Nanobody substitutions against a eukaryotic autophagy-related protein

This site on the autophagy-related protein mixes lysines and arginines with aliphatic and aromatic side chains. A binder has to cover nonpolar surface while leaving the nearby positive charges paired or solvated.

Target sequence: MNKSSFKQEHDFEKRKAEALKIREKYPDRIPVIVEKAEQSDVPDIDKKKYLVPADLTVGQFVYVVRKRVHLSAEKAIFIFVDNVLPPTGAMMSSIYDEKKDEDGFLYVTYSGENTFGSSMDL

Starting nanobody: DVQLQESGGGLVQAGGSLRLSCAASGSDVAGFDMGWWRQAPGKEREFVARIDVLGNTKLADSVKGRFTISIDSAENTLALQMNRLKPEDTAVYYCFAVLDGEYWGQGTQVTVSS

Folding the sequences together gives this model.
């Protein structure tokens, strides 16, 4: 099981302090951590932390993730929060308010498959 | 890491034009909110223009109709076209970007003489 490498690299108090600092300095943005789903064959993302505009929809944020992963137009990518595909029309701020971690970050996983955490071949 | 480098500043007569460029290195600009801020002597830094991750632009009221902001993805640069310049546009202009944090350039001086 792939644990969040951001959580492994940074202790809880540092993560909490950073998220609070982001929210105070940028009240119109939400702090999001983006990580690849375990066993997905899509490319790794080069940056994990994002200061996402609060008025961006989930679908618009997927577009940003596609660009950062450099995924070709014919390949699908999906994002998950708590192992669930959020509605593409939902505001990222709404997802944040409902699903943010105790440390104040929203954790998002991306995959080339629309079924989080499952191996297609088991 | 990401670094921003402005260029294109200088001295220009009122009514003239300048084009500022901001070259990004260390990352491509995809997914960044980018923009320009300026600071005149003795004044606080003020917003000039931004372009968001979707390509939507916003300009300060004082520059609407005169300035245009754009990104050249092939050159990995942000540009500010400044037309019909006024002496009150005199300032240091800073390139600004947000993705995983805040990035600022060192600034480029624009001086508009009457």
């Amino acid at each position: 099981m792939n644990k969040s490498s951001f959580k492994q690299e940074h202790d809880f108090e540092k993560r909490k302090a950073e998220a609070l600092k982001i929210r105070e300095k940028y009240p119109d943005r939400i702090p999001v951590i983006v990580e690849k789903a375990e066993q997905s064959d899509v490319p790794d993302i080069d940056k994990k932390k994002y200061l996402v505009p609060a008025d961006l929809t989930v679908g618009q944020f997927v577009y940003v993730v596609r660009k950062r992963v450099h995924l070709s137009a014919e390949k699908a990518i999906f994002i998950f929060v708590d192992n669930v595909l959020p509605p593409t029309g939902a505001m990222m701020s709404s997802i944040y308010d409902e699903k943010k971690d105790e440390d104040g970050f929203l954790y998002v996983t991306y995959s080339g498959e629309n079924t989080f955490g499952s191996s297609m071949d088991l | 890491d990401v670094q921003l480098q402005e260029s294109g500043g200088g001295l220009v007569q009122a009514g003239g034009s300048l084009r500022l460029s901001c070259a990004a290195s260390g990352s491509d600009v995809a997914g960044f909110d980018m923009g320009w801020w300026r600071q005149a002597p003795g004044k606080e830094r003020e917003f000039v223009a931004r372009i968001d991750v979707l390509g939507n632009t916003k300009l300060a009221d004082s520059v609407k109709g005169r300035f245009t902001i754009s990104i050249d993805s092939a050159e990995n640069t942000l540009a500010l076209q400044m037309n019909r310049l006024k002496p009150e546009d005199t300032a240091v202009y800073y390139c600004f970007a947000v993705l995983d944090g805040e990035y600022w350039g060192q600034g480029t001086q624009v001086t508009v003489s009457s």

Numbering is sequential along each chain and follows no antibody scheme. All structures and binding changes came from prediction, and none was measured. Each variant was built on and compared with the running best, initially the starting nanobody.

At the start, the binder's CDR1 reached target R29, K67 and R68, while CDR2 rested on target L56, Q60 and V64. CDR3 followed the target strand from K49 to L51 and extended to K25 and Y26.

Variant 1. D33M in CDR1 with L99D in CDR3 weakened the modelled interaction. Binder D33 had formed a salt bridge with target R29, while L99 had lain against target K47 and Y50, hydrogen bonding backbone to backbone with L51. The complex could no longer be placed reliably, and the effects of losing an acid and a nonpolar side chain were not separable here.

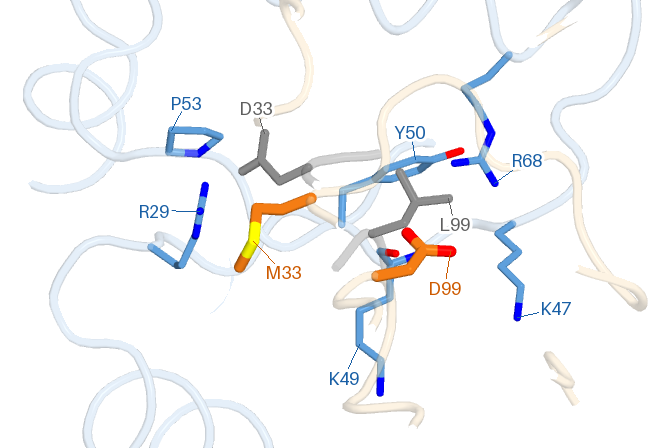
L99D and D33M near target R29, K47 and Y50, with old side chains in gray, new ones in orange and target residues in blue. Dashes in these pictures mark polar contacts in a single prediction; some don't hold up in repeat predictions, and the text doesn't count them.

Variant 2. V53K in CDR2 with L99Y ranked far worse. Binder V53 had sat against target L56 and V64, so lysine brought charge to a nonpolar contact, while tyrosine added bulk at 99. With no dependable binding geometry, neither could be singled out.

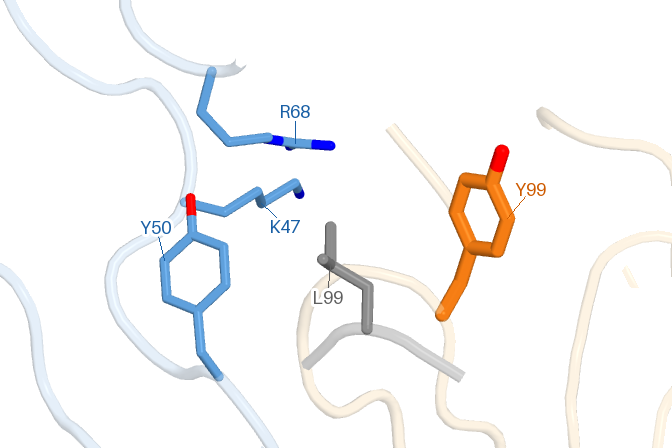
L99Y beside target K47, Y50 and R68.

Variant 3. G31N in CDR1 with L54D in CDR2 produced a large predicted loss. Binder G31 had only grazed target V64, whereas L54 had covered target L56 and Q60. Restricting the loop or replacing leucine with a charge could each have hurt, but the modelled arrangement was too uncertain to tell.

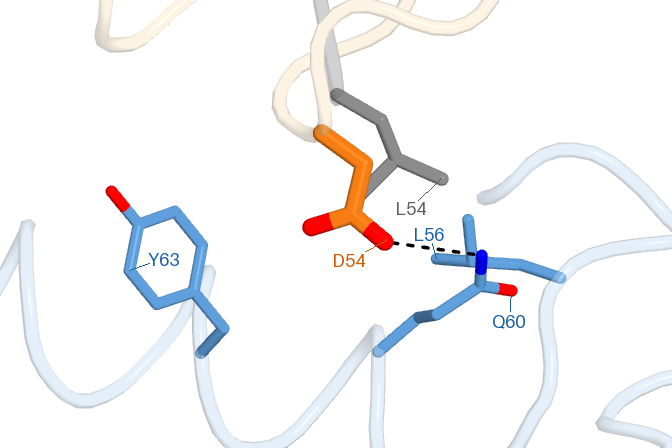
L54D with target L56, Q60 and Y63.

Variant 4. L99D alone was inferior by the score. It was enough by itself to leave the docking uncertain. Although target K47 was nearby, a short carboxylate probably could not replace leucine's nonpolar contact with that lysine's chain and the ring of target Y50.

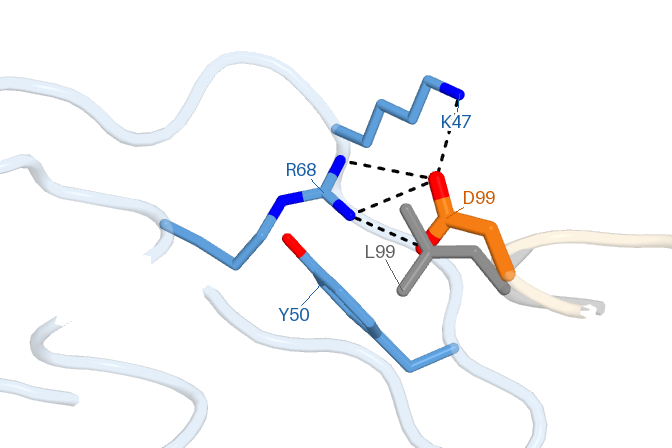
L99D near target K47, Y50 and R68.

Variant 5. S27W with D33Y, both in CDR1, was expected to reduce affinity sharply. Binder S27 had hydrogen bonded to target R68, and D33 had paired with target R29. Bulky aromatics replaced both small arginine partners, and no trustworthy complex emerged to show which mattered more.

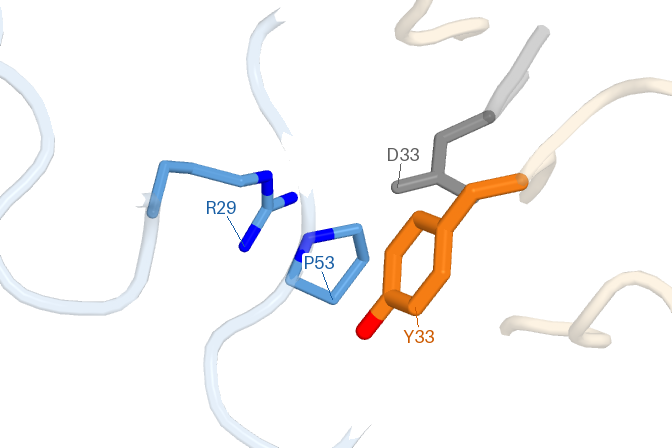
D33Y alongside target R29 and P53.

Variant 6. F32W with D33V in CDR1 ranked worse, again without a well-defined binding mode. Binder F32 had made only marginal contact with target R68, and valine could not keep D33's salt bridge to target R29. Every removal of this acid had accompanied a loss, though always alongside another substitution.

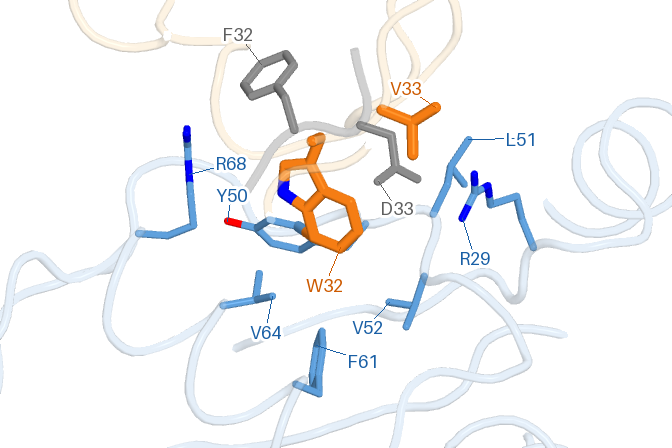
D33V and F32W among target R29, Y50, L51, V64 and R68.

Variant 7. A30Y in CDR1 left the modelled interaction about the same. Tyrosine kept alanine's contact with target K67 and reached Y63 on the same helix, but the backbone hydrogen bond to target R68 disappeared. The added packing may have offset the lost bond.

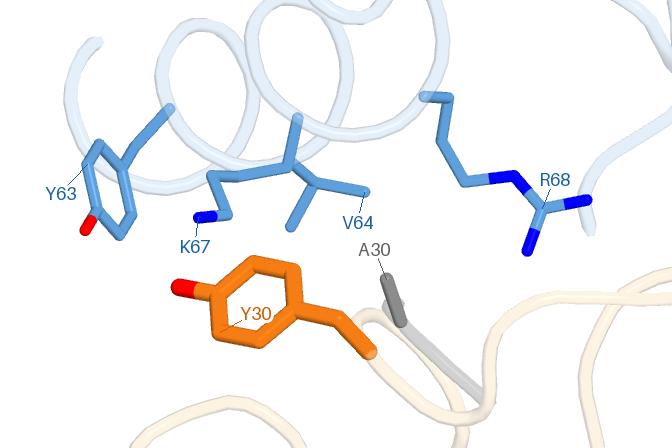
A30Y by target Y63, V64, K67 and R68.

Variant 8. G31D made the modelled interaction much weaker. Glycine had scarcely met target V64, and with aspartate the binder had no reliable placement. The basic residues nearby did not rescue an acid here, perhaps because space was tight or the loop relied on glycine's flexibility.

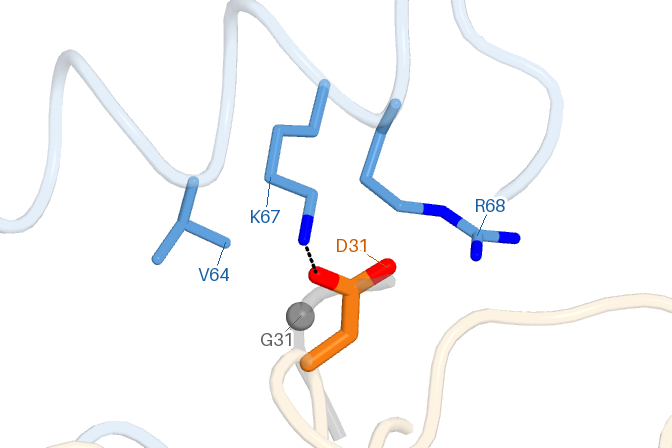
G31D next to target V64, K67 and R68.

Variant 9. G31S with L54P ranked about level. Serine hydrogen bonded to target R68, and proline retained leucine's contacts with target L56 and Q60. Binder L99 also reached R68, but the backbones of binder D28 and A30 lost their bonds to it. The contacts around the arginine were thus rearranged without evident benefit.

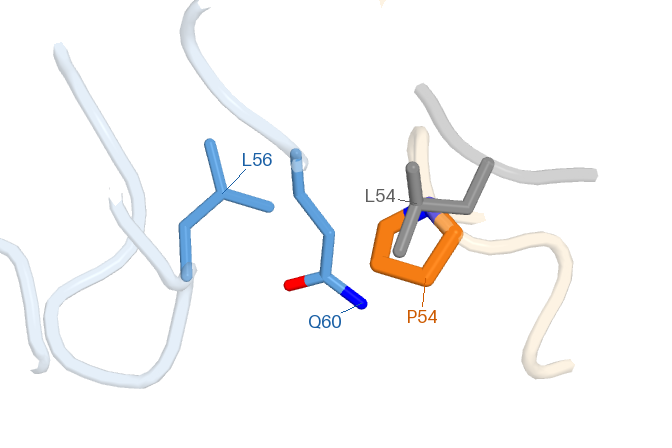
L54P with target L56 and Q60.

Variant 10. D33E gave a large predicted gain and became the running best. Glutamate kept the salt bridge to target R29, though not aspartate's packing against it. Elsewhere, binder D28 gained a hydrogen bond to target H70, F32 met target K47, and L99 traded K47 for target R68. The extra methylene may have preserved the charge pair while letting the loops settle more favorably.

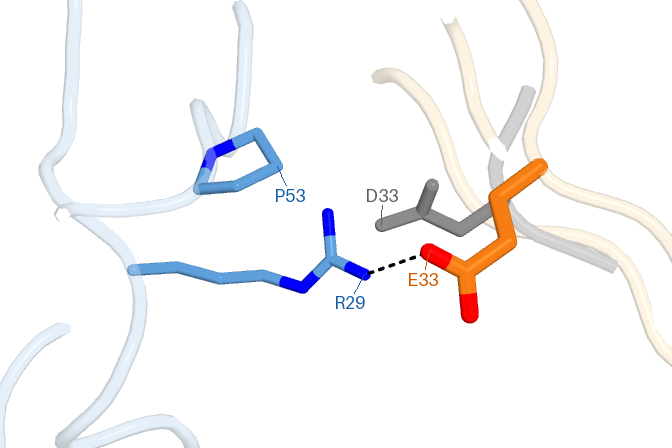
D33E beside target R29 and P53.

Variant 11. V98I with G101E in CDR3 was superior by the score, and both were carried forward. Isoleucine kept valine's contacts with target R29 and L51 and added Y26. Glutamate, like glycine, only brushed L51, and binder F32 lost target K47. Fuller nonpolar packing or added negative charge near a basic surface could have helped, but neither was tested alone.

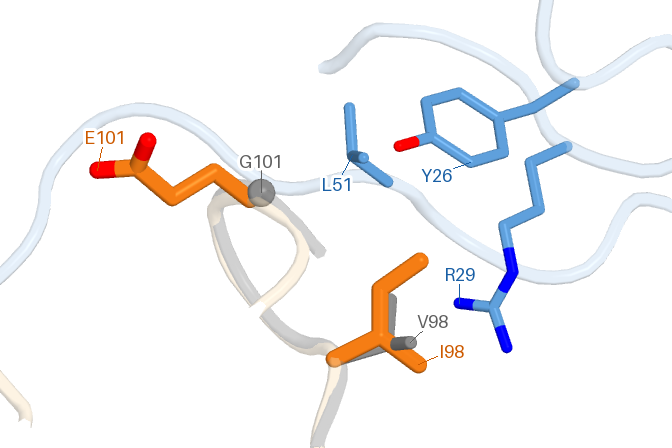
V98I and G101E near target Y26, R29 and L51.

Variant 12. D52Y in CDR2 was expected to reduce affinity. Aspartate had had no persistent target contact, whereas tyrosine lay against target P53, L56 and V64. Binder V53 gained target Y63, but V53 and L54 both lost target L56, and I98 lost target Y26. The ring seemed to displace its neighbors from useful surface.

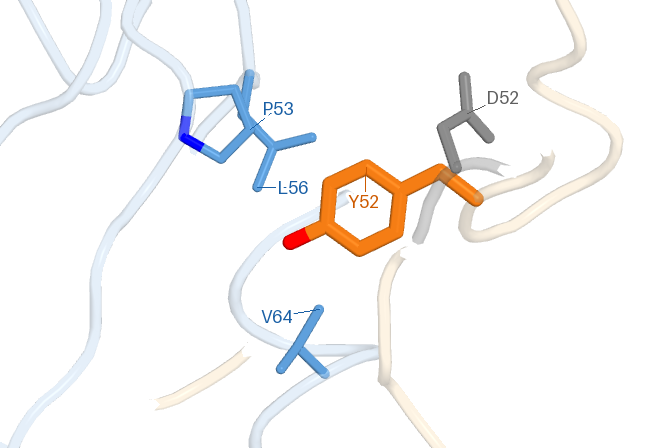
D52Y against target P53, L56 and V64.

Variant 13. With D100S in CDR3, the modelled interaction got weaker. Aspartate had rested against target K47 and formed a salt bridge with it. Serine instead touched target K49 and hydrogen bonded to its backbone, apparently a poor exchange for the charge pair.

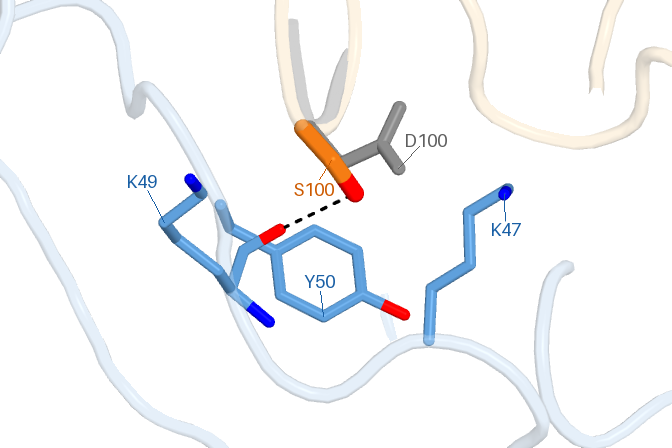
D100S with target K47, K49 and Y50.

Variant 14. G31P ranked far worse. Glycine had lightly touched target V64 and K67, and proline left the binder's position unresolved. Its ring restricts the backbone and removes an amide hydrogen, which may have conflicted with the shape CDR1 held in the running best.

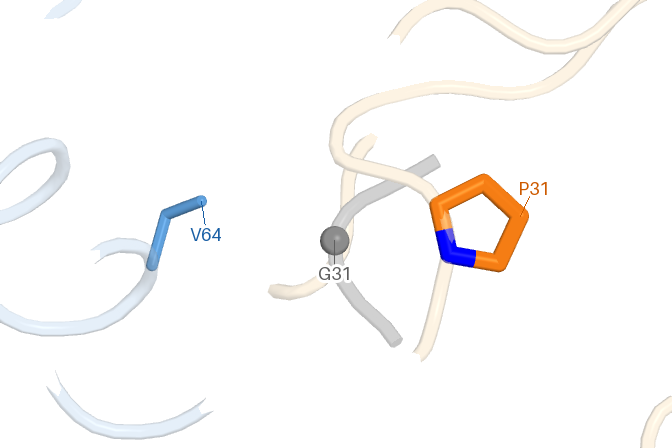
G31P near target V64.

Variant 15. G31P with D52Y brought no appreciable predicted change, although each alone had been a loss. The binder shifted: P31 skimmed target V64, Y52 met target P53, D55 and L56 with a hydrogen bond to D55, and F32 reached target Y50, L51 and V52. Binder S27, D28 and A30 lost polar links to target R68. The new arrangement apparently accommodated the pair, but the running best stayed.

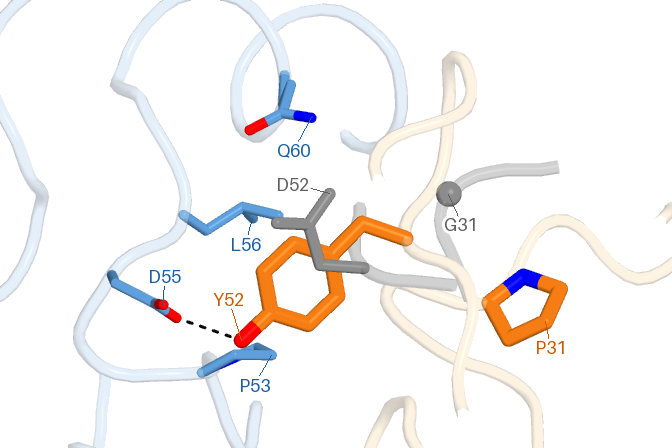
D52Y and G31P with target P53, D55, L56 and Q60, the old binder overlaid on the new pose.

Variant 16. V53K alone resulted in a predicted loss. Lysine kept valine's contact with target V64 and exchanged L56 for P53, but brought its positive charge close to target R29. Repulsion probably outweighed the contact that binder L99 regained with target K47.

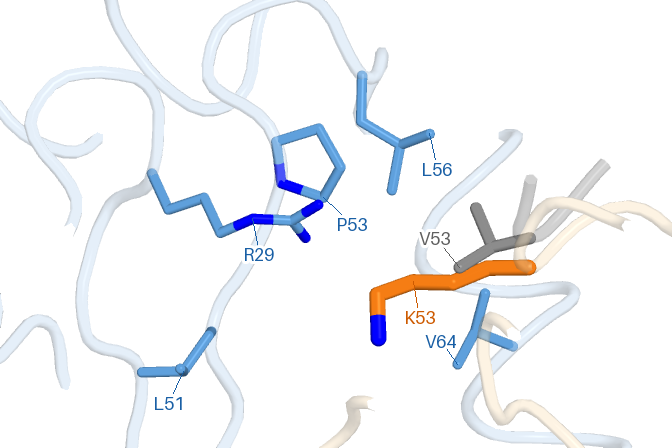
V53K among target R29, P53, L56 and V64.

Variant 17. S27V was inferior by the score. Serine had hydrogen bonded to target R68, while valine made only glancing contact with R68 and target D46. The missing hydroxyl was the likely cause, consistent with the loss in variant 5.

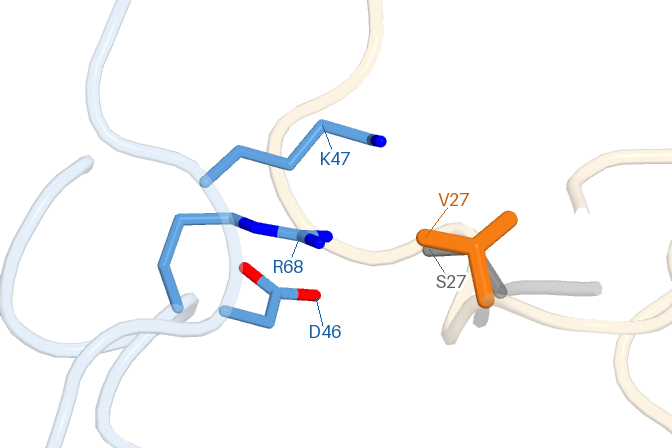
S27V near target D46, K47 and R68.

Variant 18. L99Y alone was expected to enhance affinity and became the running best. Tyrosine retained leucine's contacts with target Y50 and R68 and the backbone bond to L51, and added K47. Binder F32 also regained K47, and L54 reached target Y63. An aromatic ring plausibly suited this space between a tyrosine and long basic side chains. The loss in variant 2 may therefore have come from V53K, although the backgrounds differed.

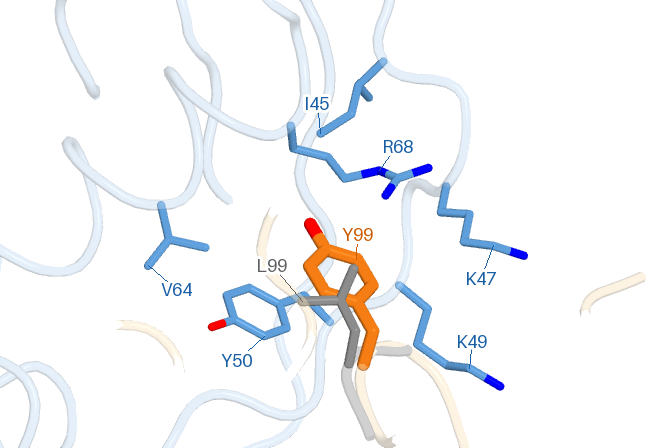
L99Y surrounded by target K47, K49, Y50 and R68.

The best design overall carried D33E, V98I, L99Y and G101E. It ranked far better than the start, with a confidently predicted interface.

Final nanobody: DVQLQESGGGLVQAGGSLRLSCAASGSDVAGFEMGWWRQAPGKEREFVARIDVLGNTKLADSVKGRFTISIDSAENTLALQMNRLKPEDTAVYYCFAIYDEEYWGQGTQVTVSS

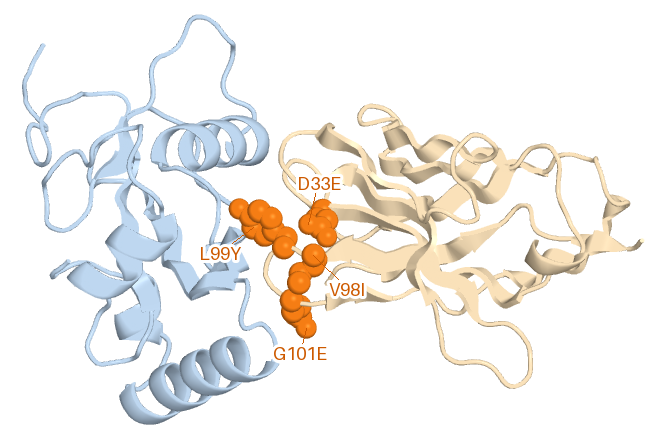
The final complex, with the target in pale blue, the binder in pale orange and side chains that differ from the start as orange spheres.

For this target, the predictions favor well-placed acids around a nonpolar center. Binder E33 pairs with target R29, preferred over the shorter aspartate, and D100 pairs with target K47. Binder E102 and D28 pair with target K25 and R68, though neither was varied. Target R68 also takes hydrogen bonds from binder S27 and the CDR1 backbone. In the center, the predictions favor aromatic Y99 against target Y50, its backbone bonded to L51, with aliphatic I98 by target Y26 and L51, and V53 and L54 over target L56.

They disfavor an acid at binder position 99, a positive charge at 53, and losing the hydroxyl at 27 or the acid at 100. Aspartate or proline at 31 and tyrosine at 52 are also best avoided as single substitutions. New contacts appear to offer little when they displace those already holding the loops in place.